User: The target is an Smr domain-containing protein from the Terrabacteria group, possibly just one domain of it.

Target sequence: MYRVDLHLKGETTESALYHLKQAIALSRKQHEKVLCAIVGYGSRGGTHKIQTAVLQELAVLKEKKQVKDYIIGSDMDLFSPRYQQLKGKEWIPEEVKRAKNPGEVIIIL

Starting nanobody: DVQLQASGGGSVQAGGSLRLSCVASQNIQDFEYMGWYRQVPGSQRERVALITNVVPLIAGSVEGRFTISRDNAKNSIYLQMNNLKPEDSAVYYCRAELDGSYWGQGTQVTVSS

Co-folded model of the target and the binder:
Amino acid sequence: MYRVDLHLKGETTESALYHLKQAIALSRKQHEKVLCAIVGYGSRGGTHKIQTAVLQELAVLKEKKQVKDYIIGSDMDLFSPRYQQLKGKEWIPEEVKRAKNPGEVIIIL
Amino acid sequence: DVQLQASGGGSVQAGGSLRLSCVASQNIQDFEYMGWYRQVPGSQRERVALITNVVPLIAGSVEGRFTISRDNAKNSIYLQMNNLKPEDSAVYYCRAELDGSYWGQGTQVTVSS
């Protein structure tokens, strides 16, 4: 599993989305099943601009079948409807599932 | 023919830092990506980090401790390794992807307790 940091100091939503698409393309070429995007959580006075932009883009990519599914790390809970519906959850490392990091988005490729 | 030369390995105590360098024989902007892999005897090479012209990818096992970077003017990539642990001891290999995979000679990293 690769990790890509999309929440670097000074990073714009446009730059983060460009990096996301490049990371997805490379990870697929490497035959990875899962990619972890670090998007941050509330670190800038409660704004979630990078996370929101990334989730909106992933929704588009999922509709185009360019990613299989995705989930916010904090939703990795056995009783979460989102986690129960998640495609490819068997490919997510257990330490990532247990971490439940709200600053991460796990992308199923 | 692509040639890669890795350097910067050595011995260091746990908690220490090392910086690996890999110099390519051609302009690294031509590669689809470059990266670092490591290998302990008897095991397959494991990925450590990849970098494109745009984005670095870091293996989860070293995230927060290792950083990959590039310098196009020097035809080089680097691996900054901080807070080294004995389990990071391995031969580190540089890779470049173009019309196939090209590998450098390894550089040994040894981390003692």

Where does the nanobody sit?

Advisor: It covers a target helix, from Tyr18 to Gln30, and the neighbouring strand carrying Tyr2, Arg3 and Val4. The binder uses mostly CDR2, with some CDR1 and framework. Numbering is sequential along each chain. All structures and binding effects here are computed, not measured. Each candidate edits the baseline, the best binder so far.

User: Binder Gln29, in CDR1, has no steady target contact. Does Q29R improve the fit?

Advisor: No, predicted binding is about unchanged. Arginine finds no lasting partner either, so the baseline stays.

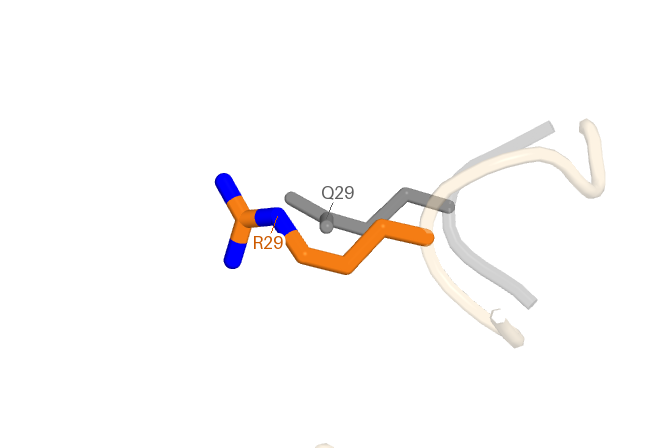
Q29R, with no target residue near enough to draw; close-ups show old side chains in gray, new ones in orange and target residues in blue. Only one of the repeated predictions is pictured each time, with dashes for its possible hydrogen bonds; the discussion ignores those that don't recur across predictions.

User: Val55, in CDR2, rests against target His19 and Gln22. Will the target be bound less tightly after V55E?

Advisor: Yes, less tightly in the prediction. No reliable pose emerges, perhaps because covering a charged group costs it favorable contact with water.

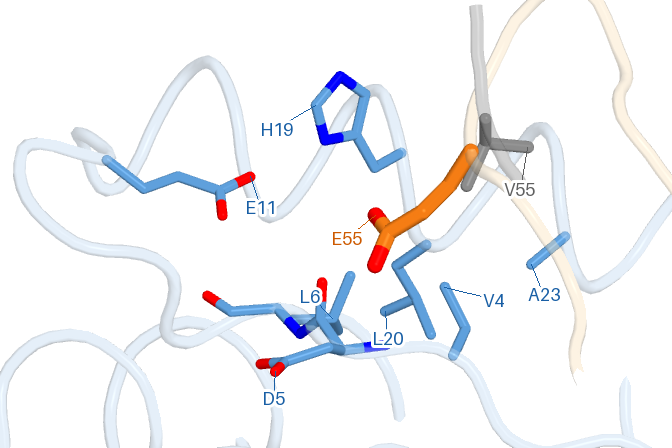
V55E laid onto the earlier pose, near target Val4, His19 and Ala23.

User: In CDR2, Val54 contacts target Tyr18, His19 and Gln22, while Pro56 grazes Arg3 and Val4. Does V54Y/P56A raise, lower or preserve binding?

Advisor: It raises predicted binding greatly and becomes the baseline. Tyr54 lies against target Tyr18 and Gln22, with a backbone hydrogen bond to His19, while Ala56 stays peripheral. The ring may cover the helix better, or losing proline may relax the loop; the pair cannot separate these effects.

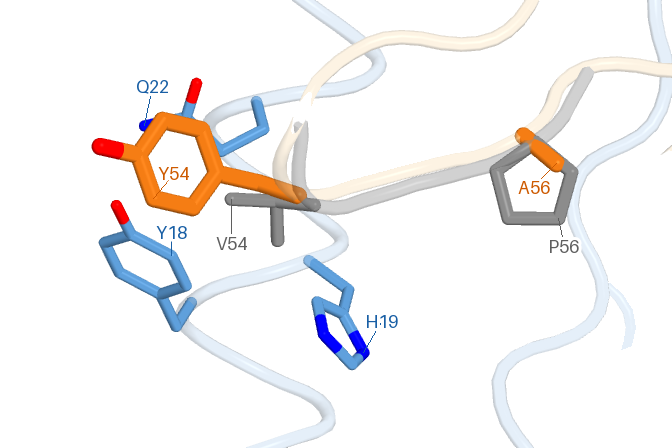
V54Y/P56A with target Tyr18, His19 and Gln22.

User: Tyr33, in CDR1, leans on target Leu26 and hydrogen-bonds to Gln30. Is Y33K bad news?

Advisor: Yes, predicted binding falls sharply. Lysine hardly reaches either residue, although binder Arg47 gains a hydrogen bond to target Tyr2. A flexible, charged chain probably covers leucine poorly compared with a ring.

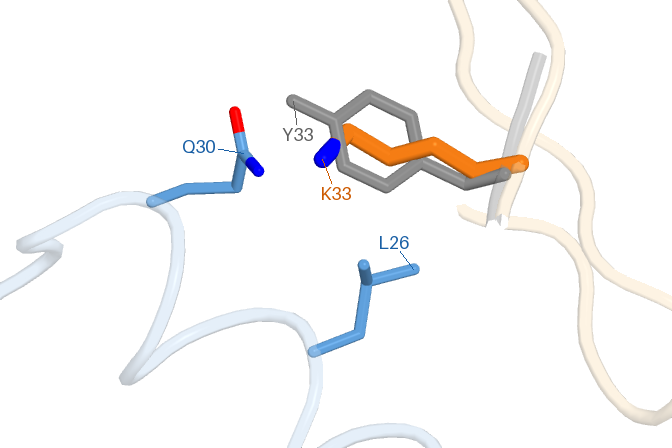
Y33K with target Leu26 and Gln30.

User: Ala56 only brushes target Arg3 and Val4. Does A56Y improve complementarity?

Advisor: No, modelled binding worsens. Tyrosine extends toward target Asp5 and Leu8 but makes only glancing contacts, apparently adding bulk without finding a pocket.

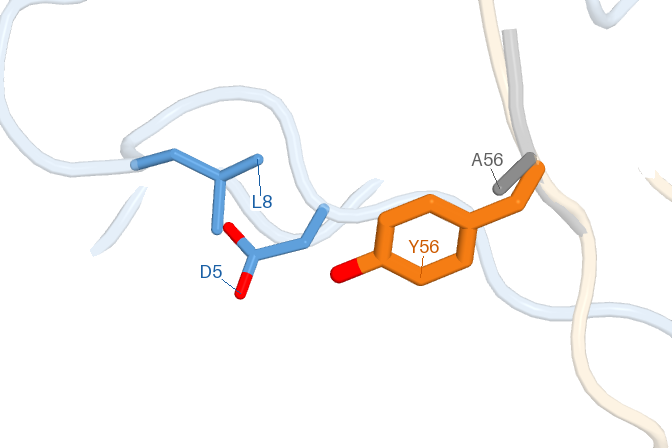
A56Y with target Asp5 and Leu8.

User: Thr52, in CDR2, grazes target Leu26. Will binding be weaker after T52I?

Advisor: Yes, much weaker by prediction. Isoleucine does settle against Leu26, but binder Tyr54 loses target Tyr18. The larger side chain may shift the loop, trading away a more useful contact.

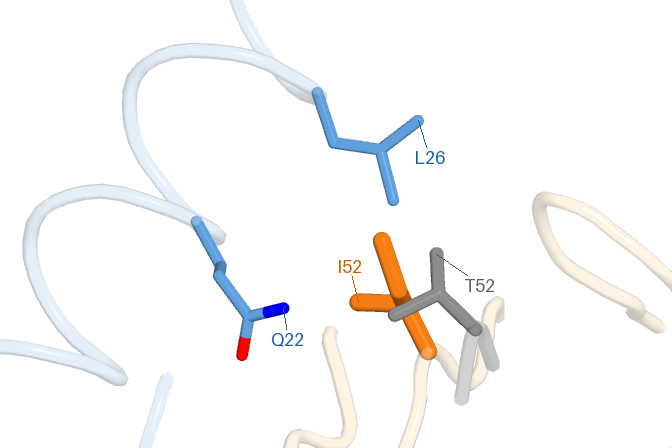
T52I with target Gln22 and Leu26.

User: Back at Ala56, on the fringe of target Arg3 and Val4, does A56S raise, lower or preserve binding?

Advisor: It roughly preserves predicted binding. Serine touches them just as lightly, suggesting that either small side chain will do. Alanine stays.

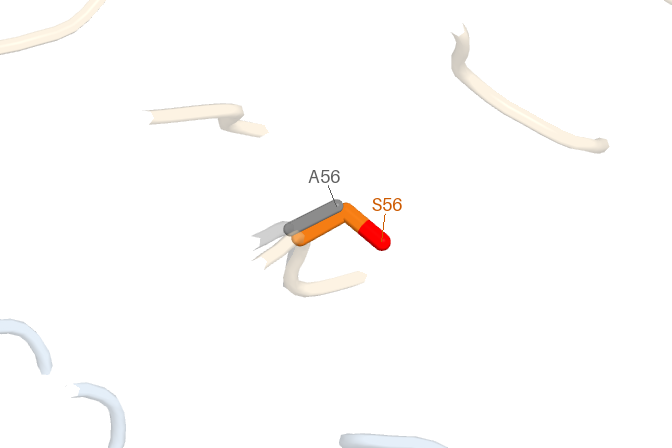
A56S, with no target residue near enough to draw.

User: Next to that lightly engaged Ala56, Leu57 nestles among target Tyr2, Val4, Ala23 and Leu26. Is A56G/L57F bad news?

Advisor: Yes, expected binding drops steeply, with no trustworthy pose. Phenylalanine may overfill the groove between strand and helix, or glycine may loosen the loop. Neither can be blamed alone.

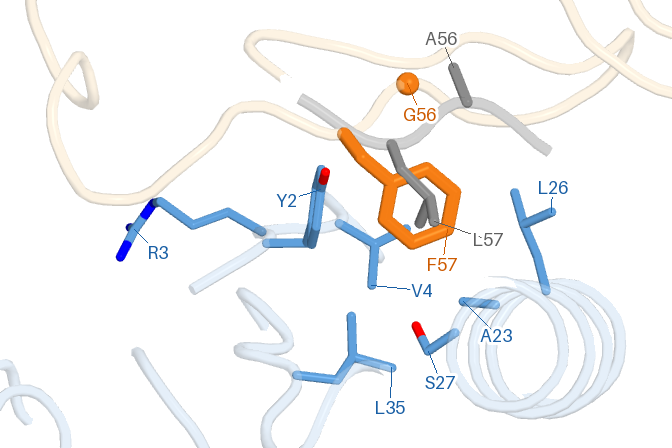
A56G/L57F with target residues including Tyr2, Val4, Ala23 and Leu26.

User: Thr52 still barely reaches target Leu26. Does T52D improve the fit?

Advisor: Yes, predicted binding improves, and this becomes the baseline. Aspartate also just skims Leu26. Binder Tyr33 now lies against target Gln30, while binder Leu50 leaves Leu26. These contacts do not clearly explain the gain.

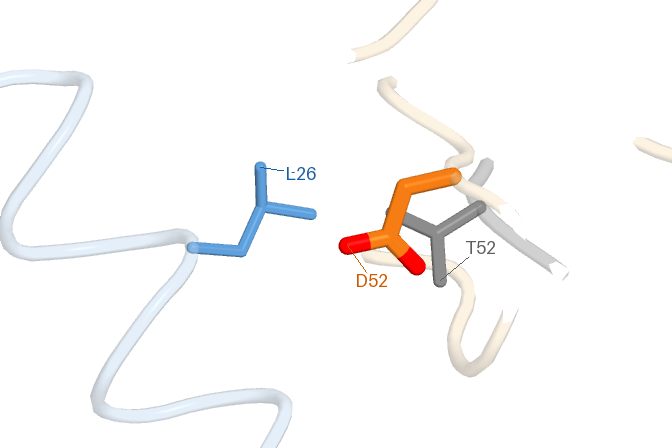
T52D with target Leu26.

User: Leu50, in CDR2, now touches target Tyr2 and Gln30. Will the target be held less tightly after L50S?

Advisor: No, more tightly in the model, so serine is carried forward. It hydrogen-bonds to target Gln30. Binder Arg47 gains contact with Gln30 and a backbone hydrogen bond to Tyr2, and binder Ala59 meets Tyr2. Binder Glu32 packs less against Lys29, and binder Leu57 leaves Tyr2. A small polar residue probably suits the glutamine while letting neighbours approach.

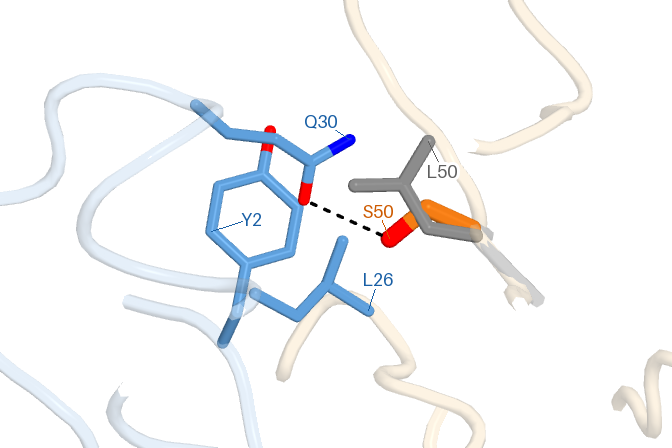
L50S with target Tyr2, Leu26 and Gln30.

User: Tyr54 lies against target Tyr18 and Gln22. What does Y54G do to binding?

Advisor: It lowers predicted binding greatly. Glycine keeps no steady contact, binder Val55 loses target Ala23, and binder Arg47 loses its bond to Tyr2. The ring seems to help seat the whole loop, though glycine's flexibility may also hurt.

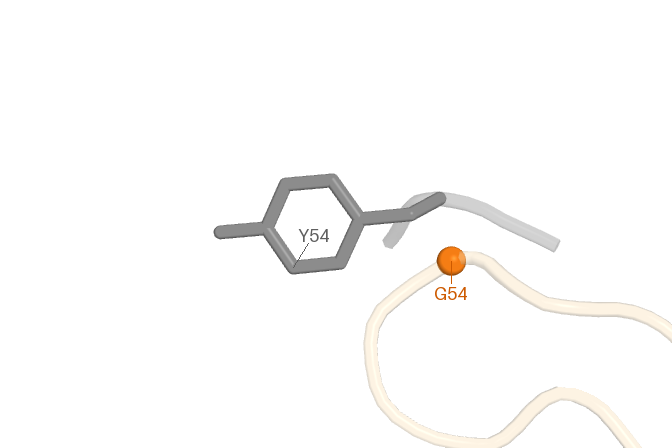
Y54G, with the old binder laid onto the new pose and no target residue near enough to draw.

User: Tyr33 covers target Leu26 and Gln30. Is Y33F bad news?

Advisor: No, it is neither good nor bad for computed binding. Phenylalanine keeps both contacts and adds target Lys29, suggesting that the ring matters more than the hydroxyl. Tyrosine stays.

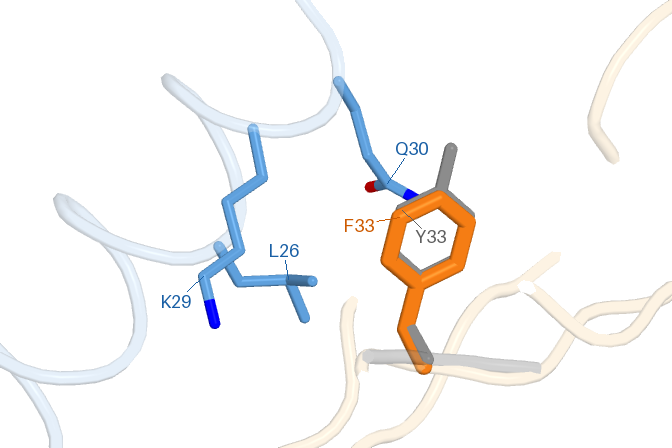
Y33F with target Leu26, Lys29 and Gln30.

User: Leu57 sits against target Val4 and Leu26. Does L57M improve complementarity?

Advisor: No, predicted binding worsens. Methionine keeps Leu26 and reaches Tyr2 and Ala23, but leaves Val4. Despite some new contacts elsewhere, binder Arg47 loses its Tyr2 bond and Gln30 contact, and binder Tyr54 loses Tyr18. Leucine's branched shape probably fits the groove better.

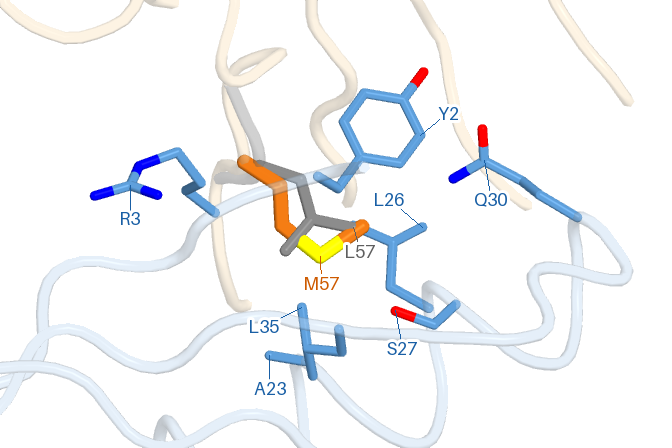
L57M with target residues including Tyr2, Ala23 and Leu26.

User: Tyr33 and Asp52 both now rest on target Leu26, and Tyr33 also on Gln30. Will Y33F/D52T weaken binding?

Advisor: No, it is predicted to be about equally tight, and the baseline stands. Both replacements keep those contacts, and binder Arg47 adds a hydrogen bond to target Gln30. Since Y33F alone is neutral, aspartate's earlier advantage may depend on its surroundings.

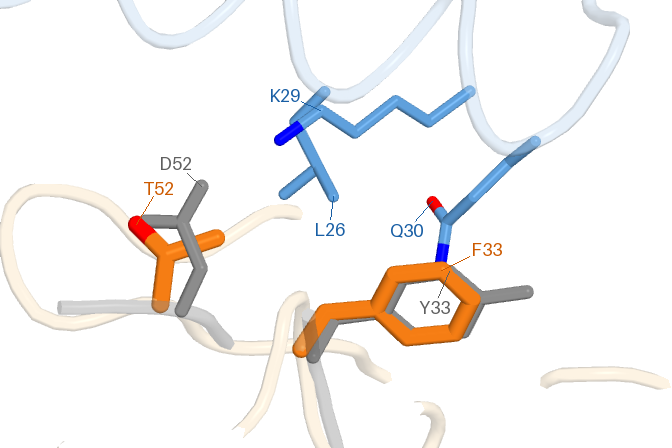
Y33F/D52T with target Leu26, Lys29 and Gln30.

User: On this baseline, with Tyr33 against target Leu26 and Gln30, does Y33K raise, lower or preserve binding?

Advisor: It again lowers predicted binding sharply, this time leaving no dependable pose. The CDR2 changes evidently do not make up for the missing ring.

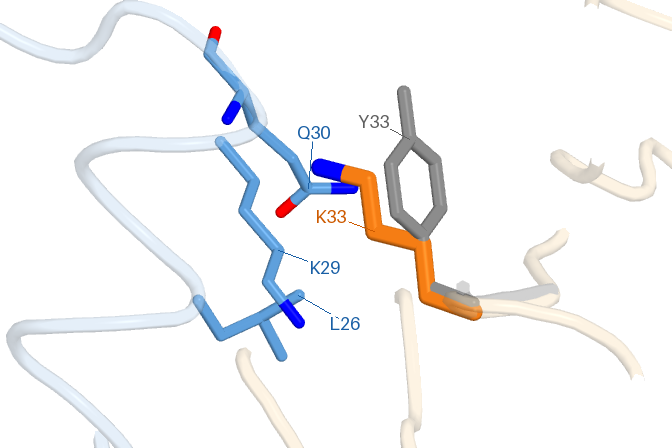
Y33K laid onto the earlier pose, with target Leu26, Lys29 and Gln30.

User: Val55 now contacts target His19, Gln22, Ala23 and Leu26. Is V55W bad news?

Advisor: Yes, modelled binding declines. Tryptophan trades Leu26 for Val4. The salt bridge to target Lys29 passes from binder Glu32 to Asp52, and binder Arg47 loses its Tyr2 bond and Gln30 contact. The large ring probably nudges the binder out of position.

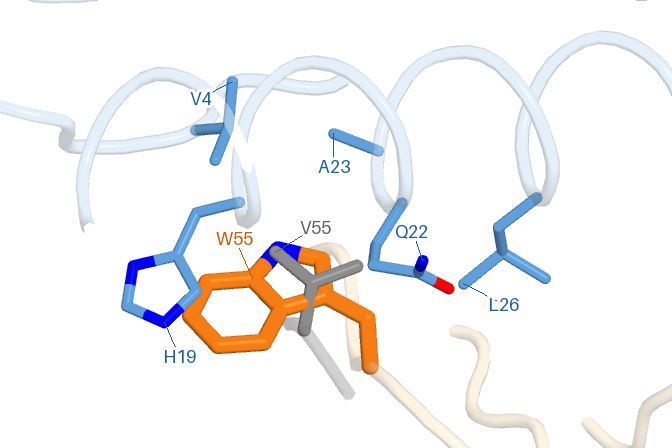
V55W with target Val4, His19, Gln22, Ala23 and Leu26.

User: Does V55D improve on valine's fit against those same four helix residues?

Advisor: No, predicted binding is far worse, and no convincing pose forms. Aspartate is close to valine in size, so the likely problem is its charge beside target Ala23 and Leu26.

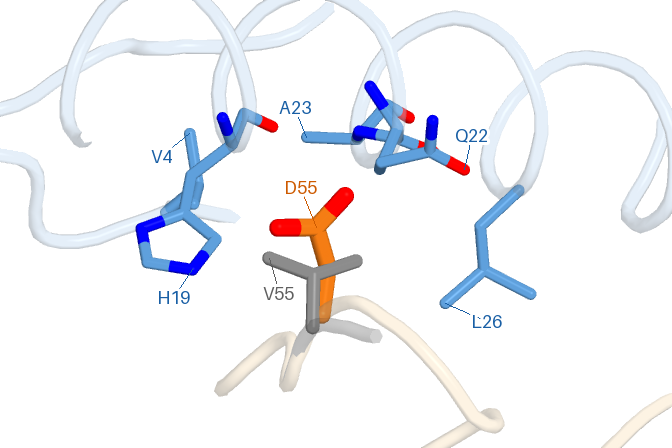
V55D laid onto the earlier pose, with target Val4, His19, Gln22, Ala23 and Leu26.

User: Ser50 hydrogen-bonds to target Gln30, and Tyr54 contacts Tyr18 and Gln22. Will the target be bound less tightly after S50N/Y54R?

Advisor: Yes, much less tightly by prediction. Asn50 keeps the Gln30 bond and touches Tyr2, while Arg54 hydrogen-bonds to Gln22 but misses Tyr18. Binder Glu32 loses its salt bridge to Lys29, and binder Arg47 its Tyr2 bond and Gln30 contact. Crowding at 50, the lost ring at 54, or both could be responsible.

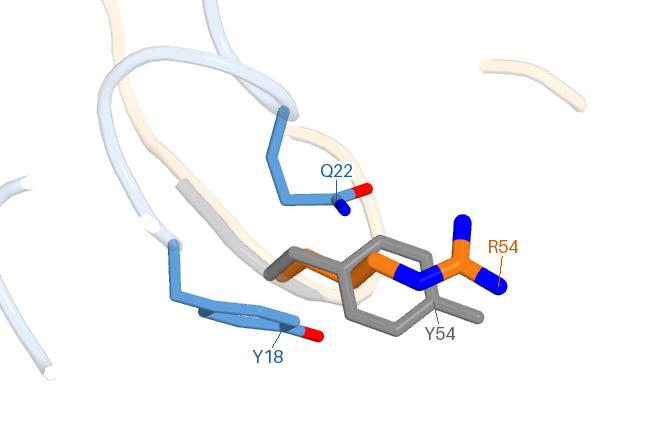
Y54R with target Tyr18 and Gln22.

User: With Val55 against target His19, Gln22, Ala23 and Leu26, does V55N raise, lower or preserve binding?

Advisor: It lowers predicted binding greatly. Asparagine hydrogen-bonds to the His19 backbone and touches Gln22, but gives up Ala23 and Leu26, and binder Tyr54 loses Tyr18. Even without a charge, a polar group seems a poor substitute for valine's nonpolar surface.

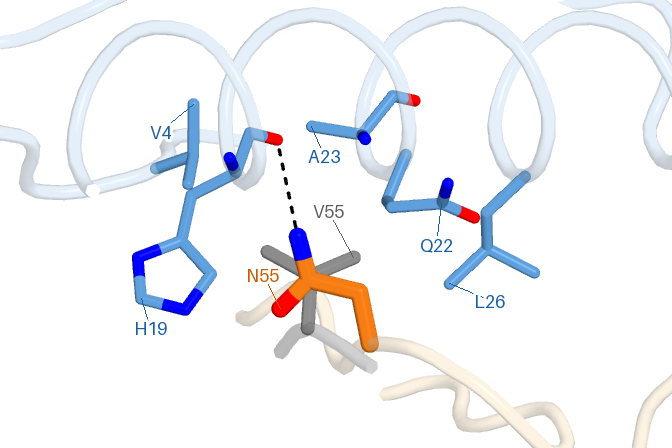
V55N with target Val4, His19, Gln22, Ala23 and Leu26.

User: Which design is best overall?

Advisor: The one carrying L50S/T52D/V54Y/P56A. It is predicted to bind far better than the start, with a confidently modelled interface.

Final sequence: DVQLQASGGGSVQAGGSLRLSCVASQNIQDFEYMGWYRQVPGSQRERVASIDNYVALIAGSVEGRFTISRDNAKNSIYLQMNNLKPEDSAVYYCRAELDGSYWGQGTQVTVSS

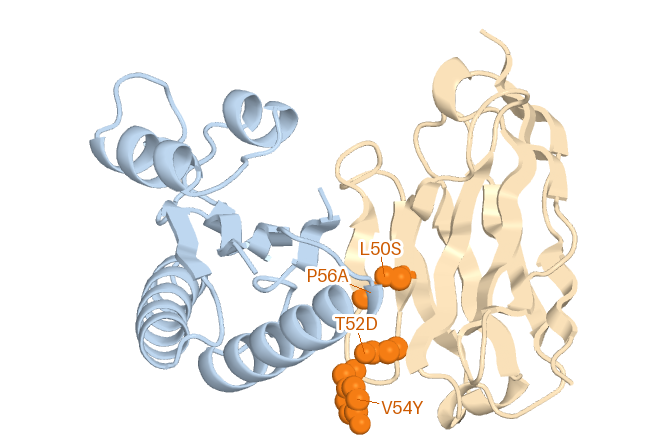
The final complex, with the target pale blue, the binder pale orange and side chains that differ from the start as orange spheres.

User: What does this target want from a binder?

Advisor: The predictions favor aromatic rings at binder position 33, over target Leu26 and Gln30, and at 54, against Tyr18 and Gln22. They favor compact, branched nonpolar residues at 55 and 57: valine against the helix, and leucine between target Val4 and Leu26. Position 50 does well with serine bonding to Gln30, 52 with aspartate or, in some settings, threonine, and 56 with alanine or serine.

Around this core, binder Glu32 pairs with target Lys29, binder Arg47 with target Glu32, and the backbones of binder Ile58 and Gly60 with target Arg3 and Met1, though no edit tests these positions.

The predictions argue against lysine at 33, isoleucine at 52, glycine at 54, acidic or polar residues at 55, large rings at 55 or 56, and methionine at 57. Several of these add a local contact yet weaken modelled binding, apparently by disturbing how the rest of the binder sits.